Designing a nanobody against an adaptin-like helical domain

An exposed cysteine is the oddest feature of this site. It sits on a helix among greasy and charged neighbours, and the starting nanobody touches it with both CDR1 and CDR3. The target is the adaptin-like N-terminal domain of a clathrin/coatomer adaptor protein from lamiids, a large group of flowering plants; the sequence used may be one domain of it. Adaptor proteins of this family help build the coats of transport vesicles.

All structures and outcomes below are computed, not measured, so every verdict on binding is a prediction.

Target sequence: MSANEGTNDVKLATTRALYNALGFAQAKFSNDMERDYIMRVVCEATLSPDVKIRQAAFECLVMISSTYYEKLAPYI
Starting nanobody: QVQLVEYGGGSVQAGGYLRLSCVASGSDSSTLYSGWYRQAPGKERELVASIFNAGSTNYADSVKGRFTISRDNAKNTVYLQMNSLKPEDTAVYYCAAVVLSGGFGAYWGQGTQVTVSS

This is the structural model for those sequences.
Amino acid sequence: MSANEGTNDVKLATTRALYNALGFAQAKFSNDMERDYIMRVVCEATLSPDVKIRQAAFECLVMISSTYYEKLAPYI
Amino acid sequence: QVQLVEYGGGSVQAGGYLRLSCVASGSDSSTLYSGWYRQAPGKERELVASIFNAGSTNYADSVKGRFTISRDNAKNTVYLQMNSLKPEDTAVYYCAAVVLSGGFGAYWGQGTQVTVSS
């Protein structure tokens, strides 16, 4: 396994873990700095060269928009 | 469909400055996140700076204090002001954006060369 593949496996697992945690993230999404950090991590993941990471990141954005849509106004 | 075009690349001497522009065009969409990335030969593409539509910014440690990302929403343009340039900043610079237009989309520009000579 190459070092780059291992790094991408960790990033993919982290992105998938974030998706699962978003259902419990109401307090974090009410905090401007924590919300900005999550949004930054997710948006950067949508730009990954790895297709699986991009797909997982878009699932996070869809989850955020469906669960926390009121909180997206500052980013649009 | 969103299209991103970078402007302002070129050659400068160390200690100089450049300003890059990224102009977005396309159908009705709202930009959520914009970023400047760079790739030197033989290296992976790396984040340089990013900005959310509302103004929150983030920078790579290697450029903090020297580069500034900014946004002009009326012109659909994102800028990168690059001061105190070093030969290590030599790379192709790419603009990227994450947009909301009926669904989420991620787009890249074609890149602009920045060369800093000593």

Numbering runs sequentially along each chain, so nanobody positions may differ from standard antibody schemes. The cysteine is C43. Around it lie the target's L47, F58 and L61 (greasy), E44 and D36 (acidic), R40 (basic), and a far edge formed by P74, Y75 and I76. Each round changes the incumbent, the best design so far.

1. Problem: Up, down or flat: how does T31N + Y33F, a pair of CDR1 mutations, affect binding?
Solution: Down, by prediction, so the incumbent stays. Binder Y33 packs on the target's C43, E44 and L47 and hydrogen-bonds to E44. F33 keeps the packing but loses the bond, having no hydroxyl. N31 grazes Y75 and I76 just as T31 did. The contacts point to position 33, though the pair was tested together.

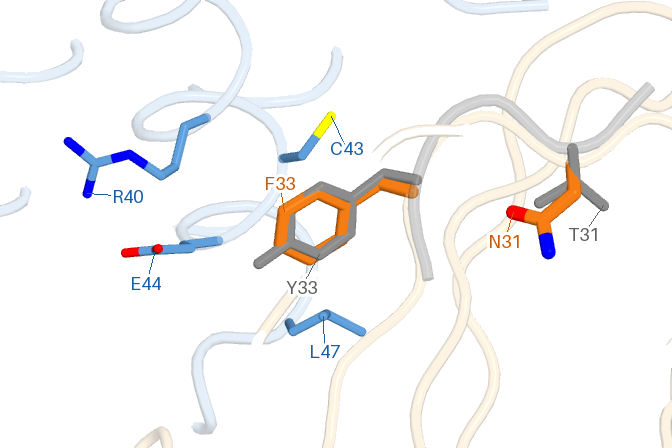
Binder mutations Y33F and T31N near target R40, C43, E44 and L47, with the old side chains in gray, the new in orange and the target's residues in blue. The close-ups each come from a single predicted structure, whose polar contacts are dashed; some don't hold up in repeat predictions, and the text doesn't count them.

2. Problem: Is Y33N, a single CDR1 mutation, worse at binding than the incumbent?
Solution: Yes, far worse in the prediction, and it is dropped. N33 still packs on the target's C43 but loses E44 and L47, along with the hydrogen bond to E44. Asparagine is smaller than tyrosine and has no aromatic ring, which probably leaves this patch poorly covered.

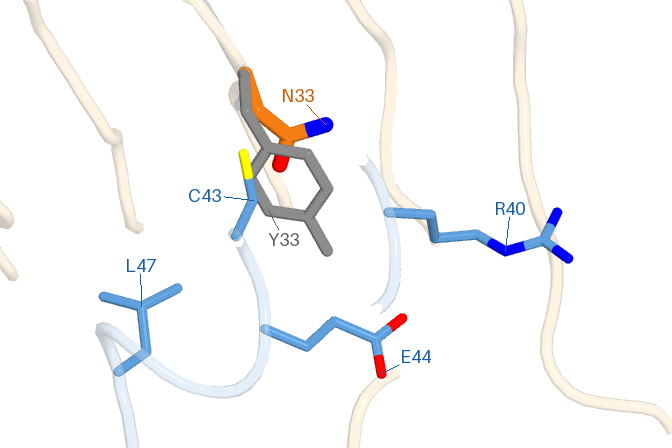
Binder mutation Y33N beside target R40, C43, E44 and L47.

3. Problem: Is A97F + V98H, in CDR3, worth synthesizing if the goal is tighter binding?
Solution: No, it is predicted to bind far worse, and the incumbent stays. Binder V98 packs on the target's C43 and L47; H98 turns to T46, F58 and L61 instead. F97 only grazes L47, as A97 did. Histidine is more polar than valine, a likely handicap on a greasy surface, but the two mutations can't be separated here.

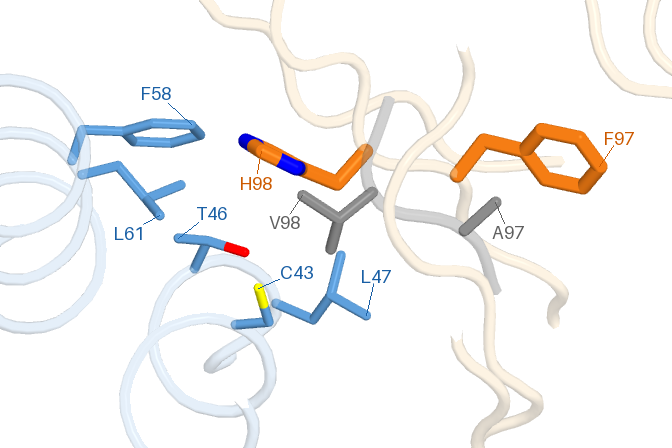
Binder mutations V98H and A97F near target C43, T46, L47, F58 and L61.

4. Problem: Compared with the incumbent, does A54S in CDR2 improve binding?
Solution: Yes, binding is predicted to improve, and A54S is carried forward. Residue 54 still packs on the target's P74, and its backbone now hydrogen-bonds to the backbone there. That bond doesn't involve the new hydroxyl, so the serine's own role is unclear. Nearby, F52 gains D36 and N53 gains Y75, while L32 lets go of M39 and C43.

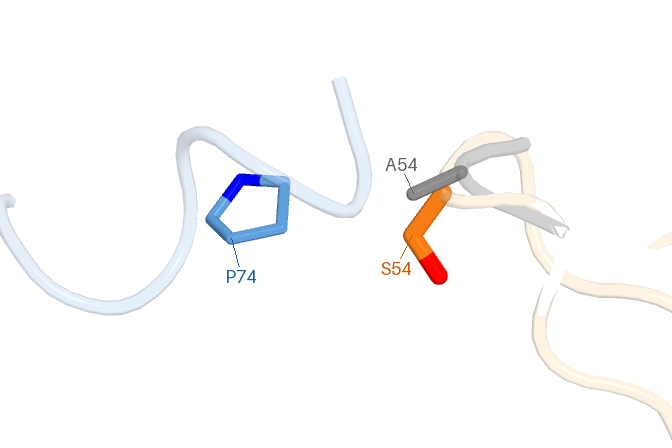
Binder mutation A54S at target P74.

5. Problem: What is the likely effect of V98G, in CDR3?
Solution: Likely a large loss in binding, so V98 is kept. Valine packs on the target's C43 and L47. With glycine the model settles on no reliable placement, so the new contacts can't be read. Glycine has no side chain to fill the space, which probably matters here.

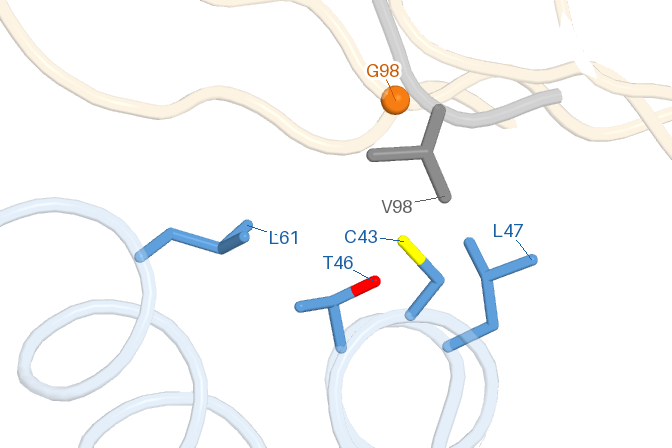
Binder mutation V98G near target C43, T46, L47 and L61.

6. Problem: If V98Y is introduced at that same CDR3 position, should the binder improve?
Solution: No, a large decline is predicted, and the incumbent stands. Again the model gives no trustworthy placement, so what replaces valine's contacts with the target's C43 and L47 is unknown. Tyrosine is much bulkier than valine and may simply be too large for this spot.

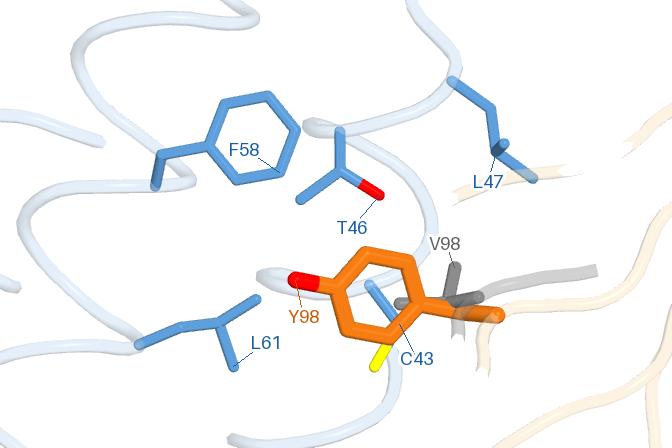
Binder mutation V98Y near target C43, T46, L47, F58 and L61.

7. Problem: Up, down or flat: what does S30F + T31W, two large aromatics in CDR1, do to binding?
Solution: Down, and by a wide margin in the prediction; neither is kept. F30 still packs on the target's I76, and W31 only skims Y75, as T31 did. The one listed loss is binder L100 letting go of I76. The added bulk may crowd this edge, but the contacts don't account for so large a drop.

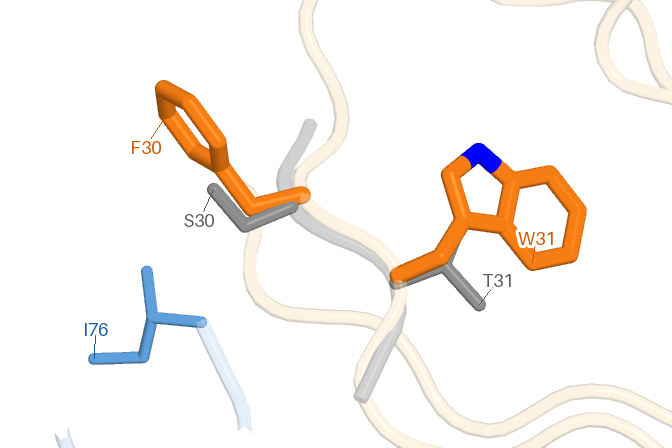
Binder mutations S30F and T31W near target I76.

8. Problem: Is N53G + G105A, one mutation in CDR2 and one in CDR3, worse than the incumbent?
Solution: No, it is predicted to be better, and both are carried forward. N53 packed on the target's Y75, and its side chain hydrogen-bonded to the backbone of I76. G53 gives those up for a backbone-to-backbone bond with Y75. A105 grazes F58 much as G105 did. Binder L32 gains M39, C43 and L61, and this added greasy contact may help, though neither mutation can claim the credit.

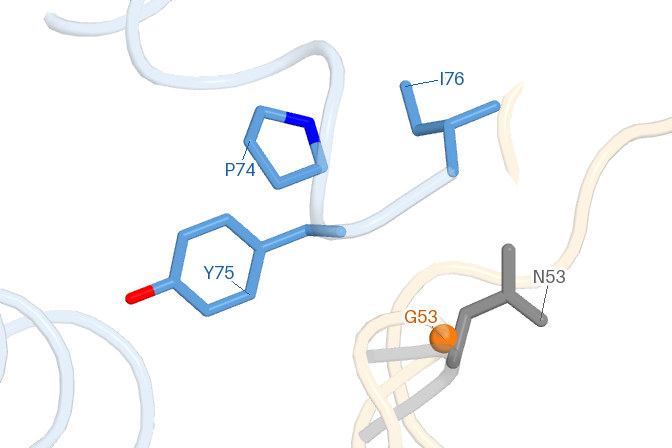
Binder mutation N53G near target P74, Y75 and I76.

9. Problem: Is D28T + F52L, in CDR1 and CDR2, worth synthesizing for tighter binding?
Solution: Yes, likely so: the prediction is better, and both join the incumbent. L52 packs on the same target residues as F52 did: D36, M39, R40 and Y75. Leucine is evidently greasy enough to hold them without a ring. Position 28 has no lasting contact before or after. Elsewhere Y33 bonds to E44 and S54 to D36, while L32 loses M39, C43 and L61. The pair shares the credit.

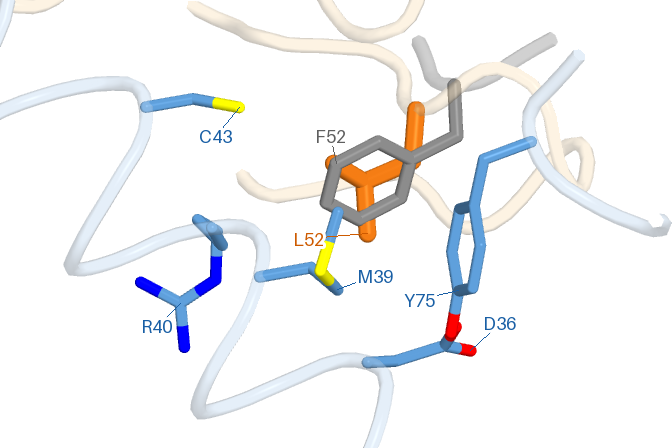
Binder mutation F52L near target D36, M39, R40, C43 and Y75.

10. Problem: Compared with the incumbent, does Y33A + S54D improve binding?
Solution: No, binding is predicted to decline sharply, and both are rejected. Y33 covers the target's C43, E44 and L47; S54 bonds to D36 and to the backbone of P74. Neither replacement gets a dependable placement. Alanine lacks tyrosine's ring and hydroxyl, and a negative aspartate near the target's acidic D36 may be repelled, but their shares can't be divided.

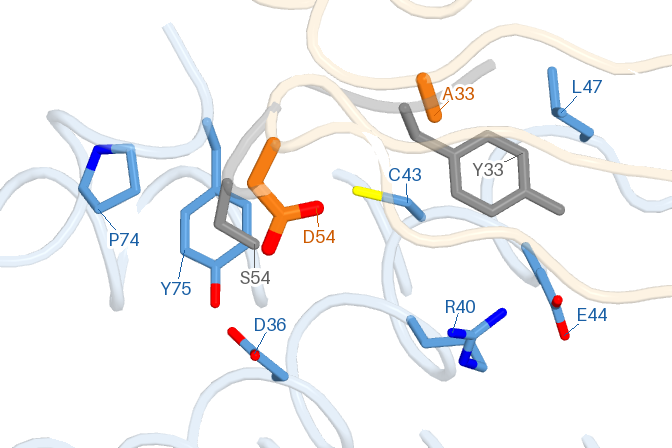
Binder mutations S54D and Y33A near target D36, R40, C43, E44, L47, P74 and Y75.

11. Problem: What is the likely effect of S30Y, alone in CDR1?
Solution: Likely no real change, so the incumbent stays. Y30 packs on the target's I76, as S30 did, and binder A106 gains L47. A larger aromatic seems tolerated here but adds no new partner of its own, which fits the flat result.

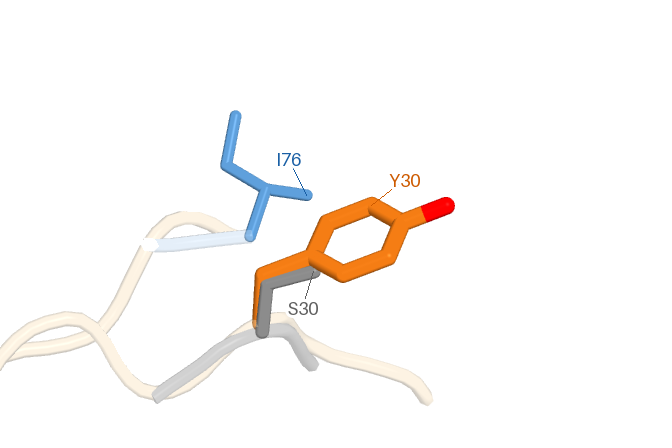
Binder mutation S30Y at target I76.

12. Problem: If N58D is introduced in CDR2, should the binder improve?
Solution: No, no meaningful change is predicted, and N58 remains. D58 packs on the target's R40, just as N58 did. Binder S50 and S56 gain hydrogen bonds to R40, yet the outcome stays level. Opposite charges should attract, but the model shows no salt bridge, so the new charge may contribute little.

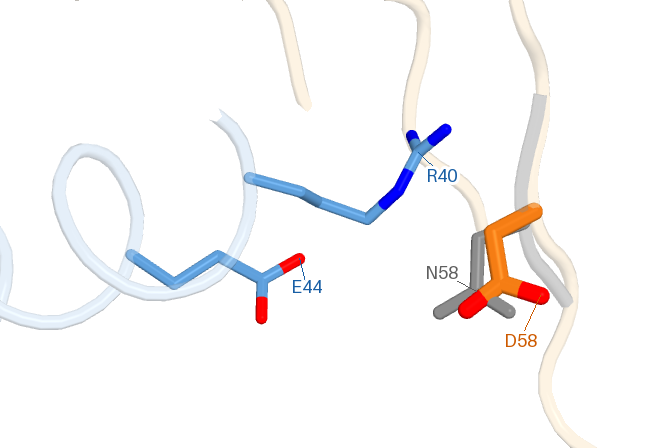
Binder mutation N58D near target R40 and E44.

13. Problem: Up, down or flat: how does L32E + F104W, in CDR1 and CDR3, affect binding?
Solution: Down, with a large predicted loss, and neither is kept. F104 packs on the target's F58, L61, V62 and S65; W104 holds only F58 and L61. E32 now lies against F58, an awkward place for a charge. The whole pose shifts as well, and S30 loses I76, Y33 its bond to E44, and S54 its backbone bond to P74. The cause can't be pinned on one mutation.

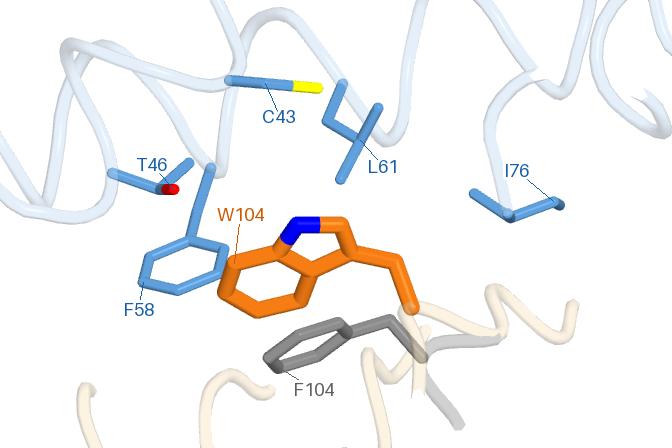
Binder mutation F104W near target C43, T46, F58, L61 and I76, with the old binder laid onto the new pose.

14. Problem: Is L100F + A105Y, both in CDR3, worse than the incumbent?
Solution: No, the two are predicted to be comparable, so the incumbent stays. L100 packs on the target's I76, while F100 only brushes it. Y105 grazes F58, as A105 did. Neither larger ring finds a firm hold, which may be why nothing is gained.

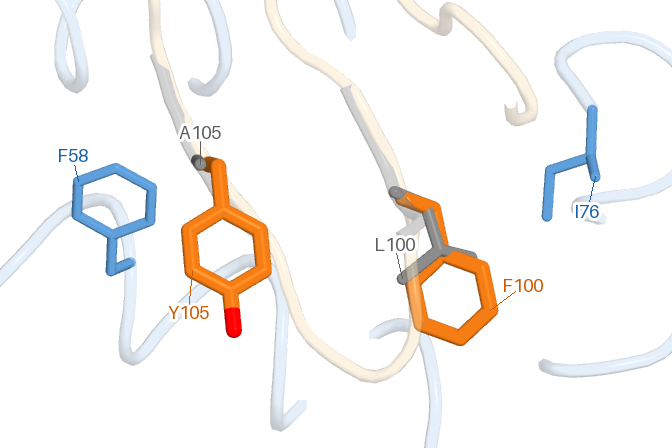
Binder mutations L100F and A105Y near target F58 and I76.

15. Problem: Is Y33K + N58K, in CDR1 and CDR2, worth synthesizing for tighter binding?
Solution: No, it is predicted to bind worse, and both are dropped. K33 forms a salt bridge with the target's E44 and keeps C43, but loses L47. K58 still packs on R40, where two positive charges probably sit uneasily. L52 also loses M39. The salt bridge doesn't rescue the pair, whose effects remain mixed.

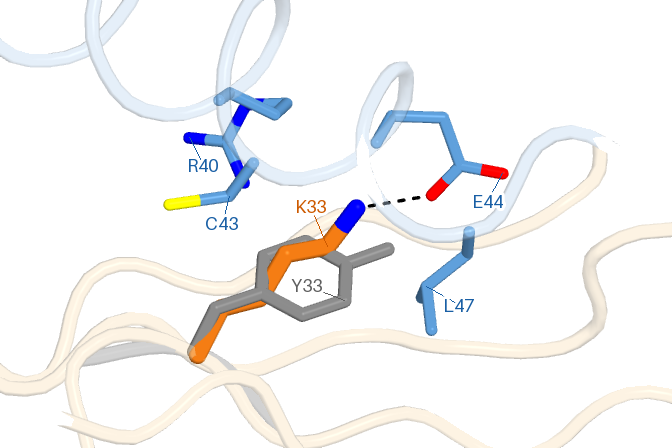
Binder mutation Y33K near target R40, C43, E44 and L47.

16. Problem: Compared with the incumbent, does N58T + L100F improve binding?
Solution: No, binding is predicted to be on a par, and the incumbent stays. T58 packs on the target's R40, as N58 did. F100 has no lasting contact, so L100's hold on I76 is gone, while binder L32 picks up C43. That gain may offset the loss.

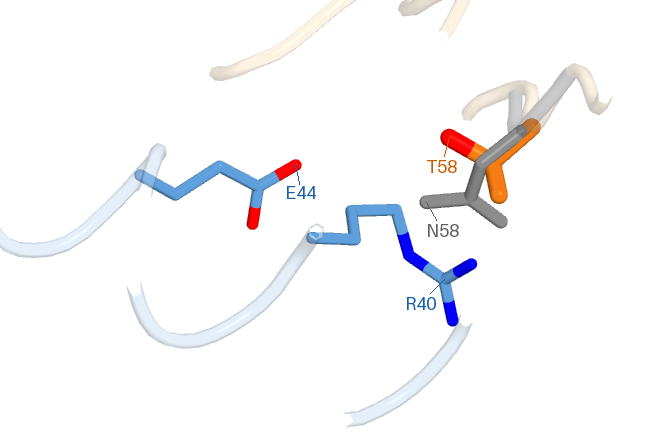
Binder mutation N58T near target R40 and E44.

17. Problem: What is the likely effect of T31L + V98I, in CDR1 and CDR3?
Solution: Likely a loss in binding, so neither is adopted. I98 keeps the target's C43 and L47 and adds T46, yet Y33 loses its bond to E44 and A106 loses T46. L31 skims Y75, as T31 did. Isoleucine is slightly larger than valine and may crowd its neighbours, though the pair isn't separated.

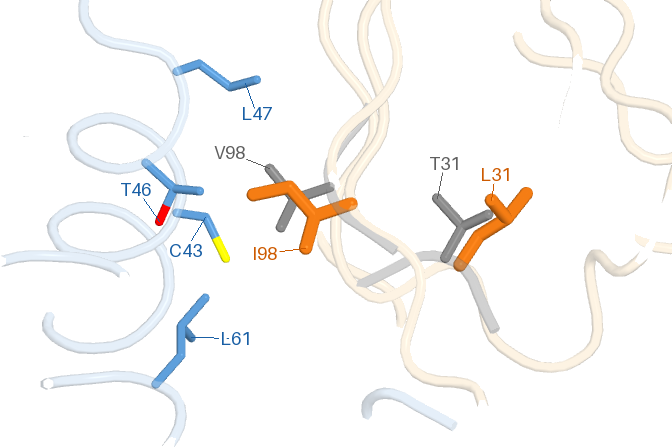
Binder mutations V98I and T31L near target C43, T46, L47 and L61.

18. Problem: If A97D + A106P is introduced in CDR3, should the binder improve?
Solution: No, a decline is predicted, and the incumbent stays. A97 lightly touches the target's L47; D97 has no lasting contact. P106 swaps T46 for L47, and L32 gains C43. A charged aspartate is a doubtful neighbour for greasy L47, but either mutation could be responsible.

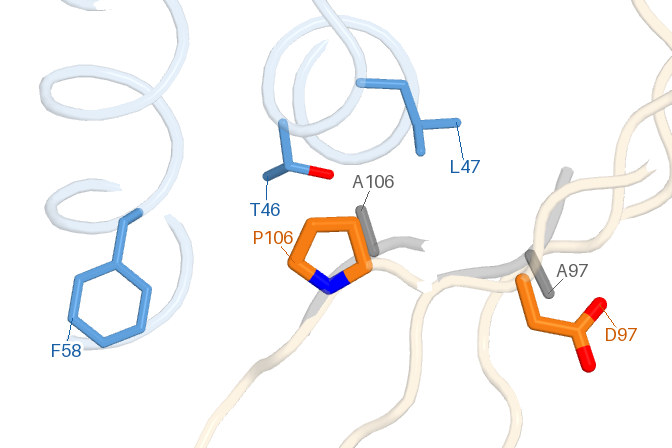
Binder mutations A106P and A97D near target T46, L47 and F58.

The best design is therefore the incumbent from round 9, carrying D28T, F52L, N53G, A54S and G105A. It is predicted to bind far better than the start.

Final nanobody: QVQLVEYGGGSVQAGGYLRLSCVASGSTSSTLYSGWYRQAPGKERELVASILGSGSTNYADSVKGRFTISRDNAKNTVYLQMNSLKPEDTAVYYCAAVVLSGGFAAYWGQGTQVTVSS

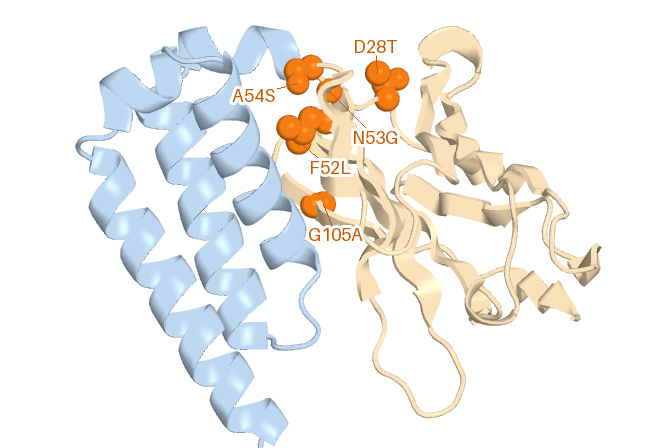
The whole final complex, with the target in pale blue, the binder in pale orange and the side chains that differ from the start as orange spheres.

What does this target want from a binder? The predictions favor a tyrosine at position 33, whose ring covers the target's C43, E44 and L47 while it hydrogen-bonds to E44. Every replacement lost ground, and asparagine did so alone; phenylalanine, alanine and lysine each had a partner.

At 98 they favor valine, a compact greasy side chain against C43 and L47. Glycine and tyrosine fail alone, while histidine and isoleucine fail in pairs. F104 covers F58, L61, V62 and S65 and looks worth keeping, though its only test was confounded by L32E.

In CDR2, leucine at 52 suits the patch around M39, R40 and Y75, and glycine at 53 is acceptable, but each arrived with a partner. Serine at 54 is supported on its own. Aspartate there, near the target's D36, is best avoided, with the caution that it was tested alongside Y33A.

Some positions are more forgiving. S30Y and N58D change little alone, and L100F is level in two different pairs. Avoid trading Y33's ring for a charge, adding a positive charge beside R40, or loading both 30 and 31 with large aromatics; the last two warnings rest on paired mutations and stay tentative.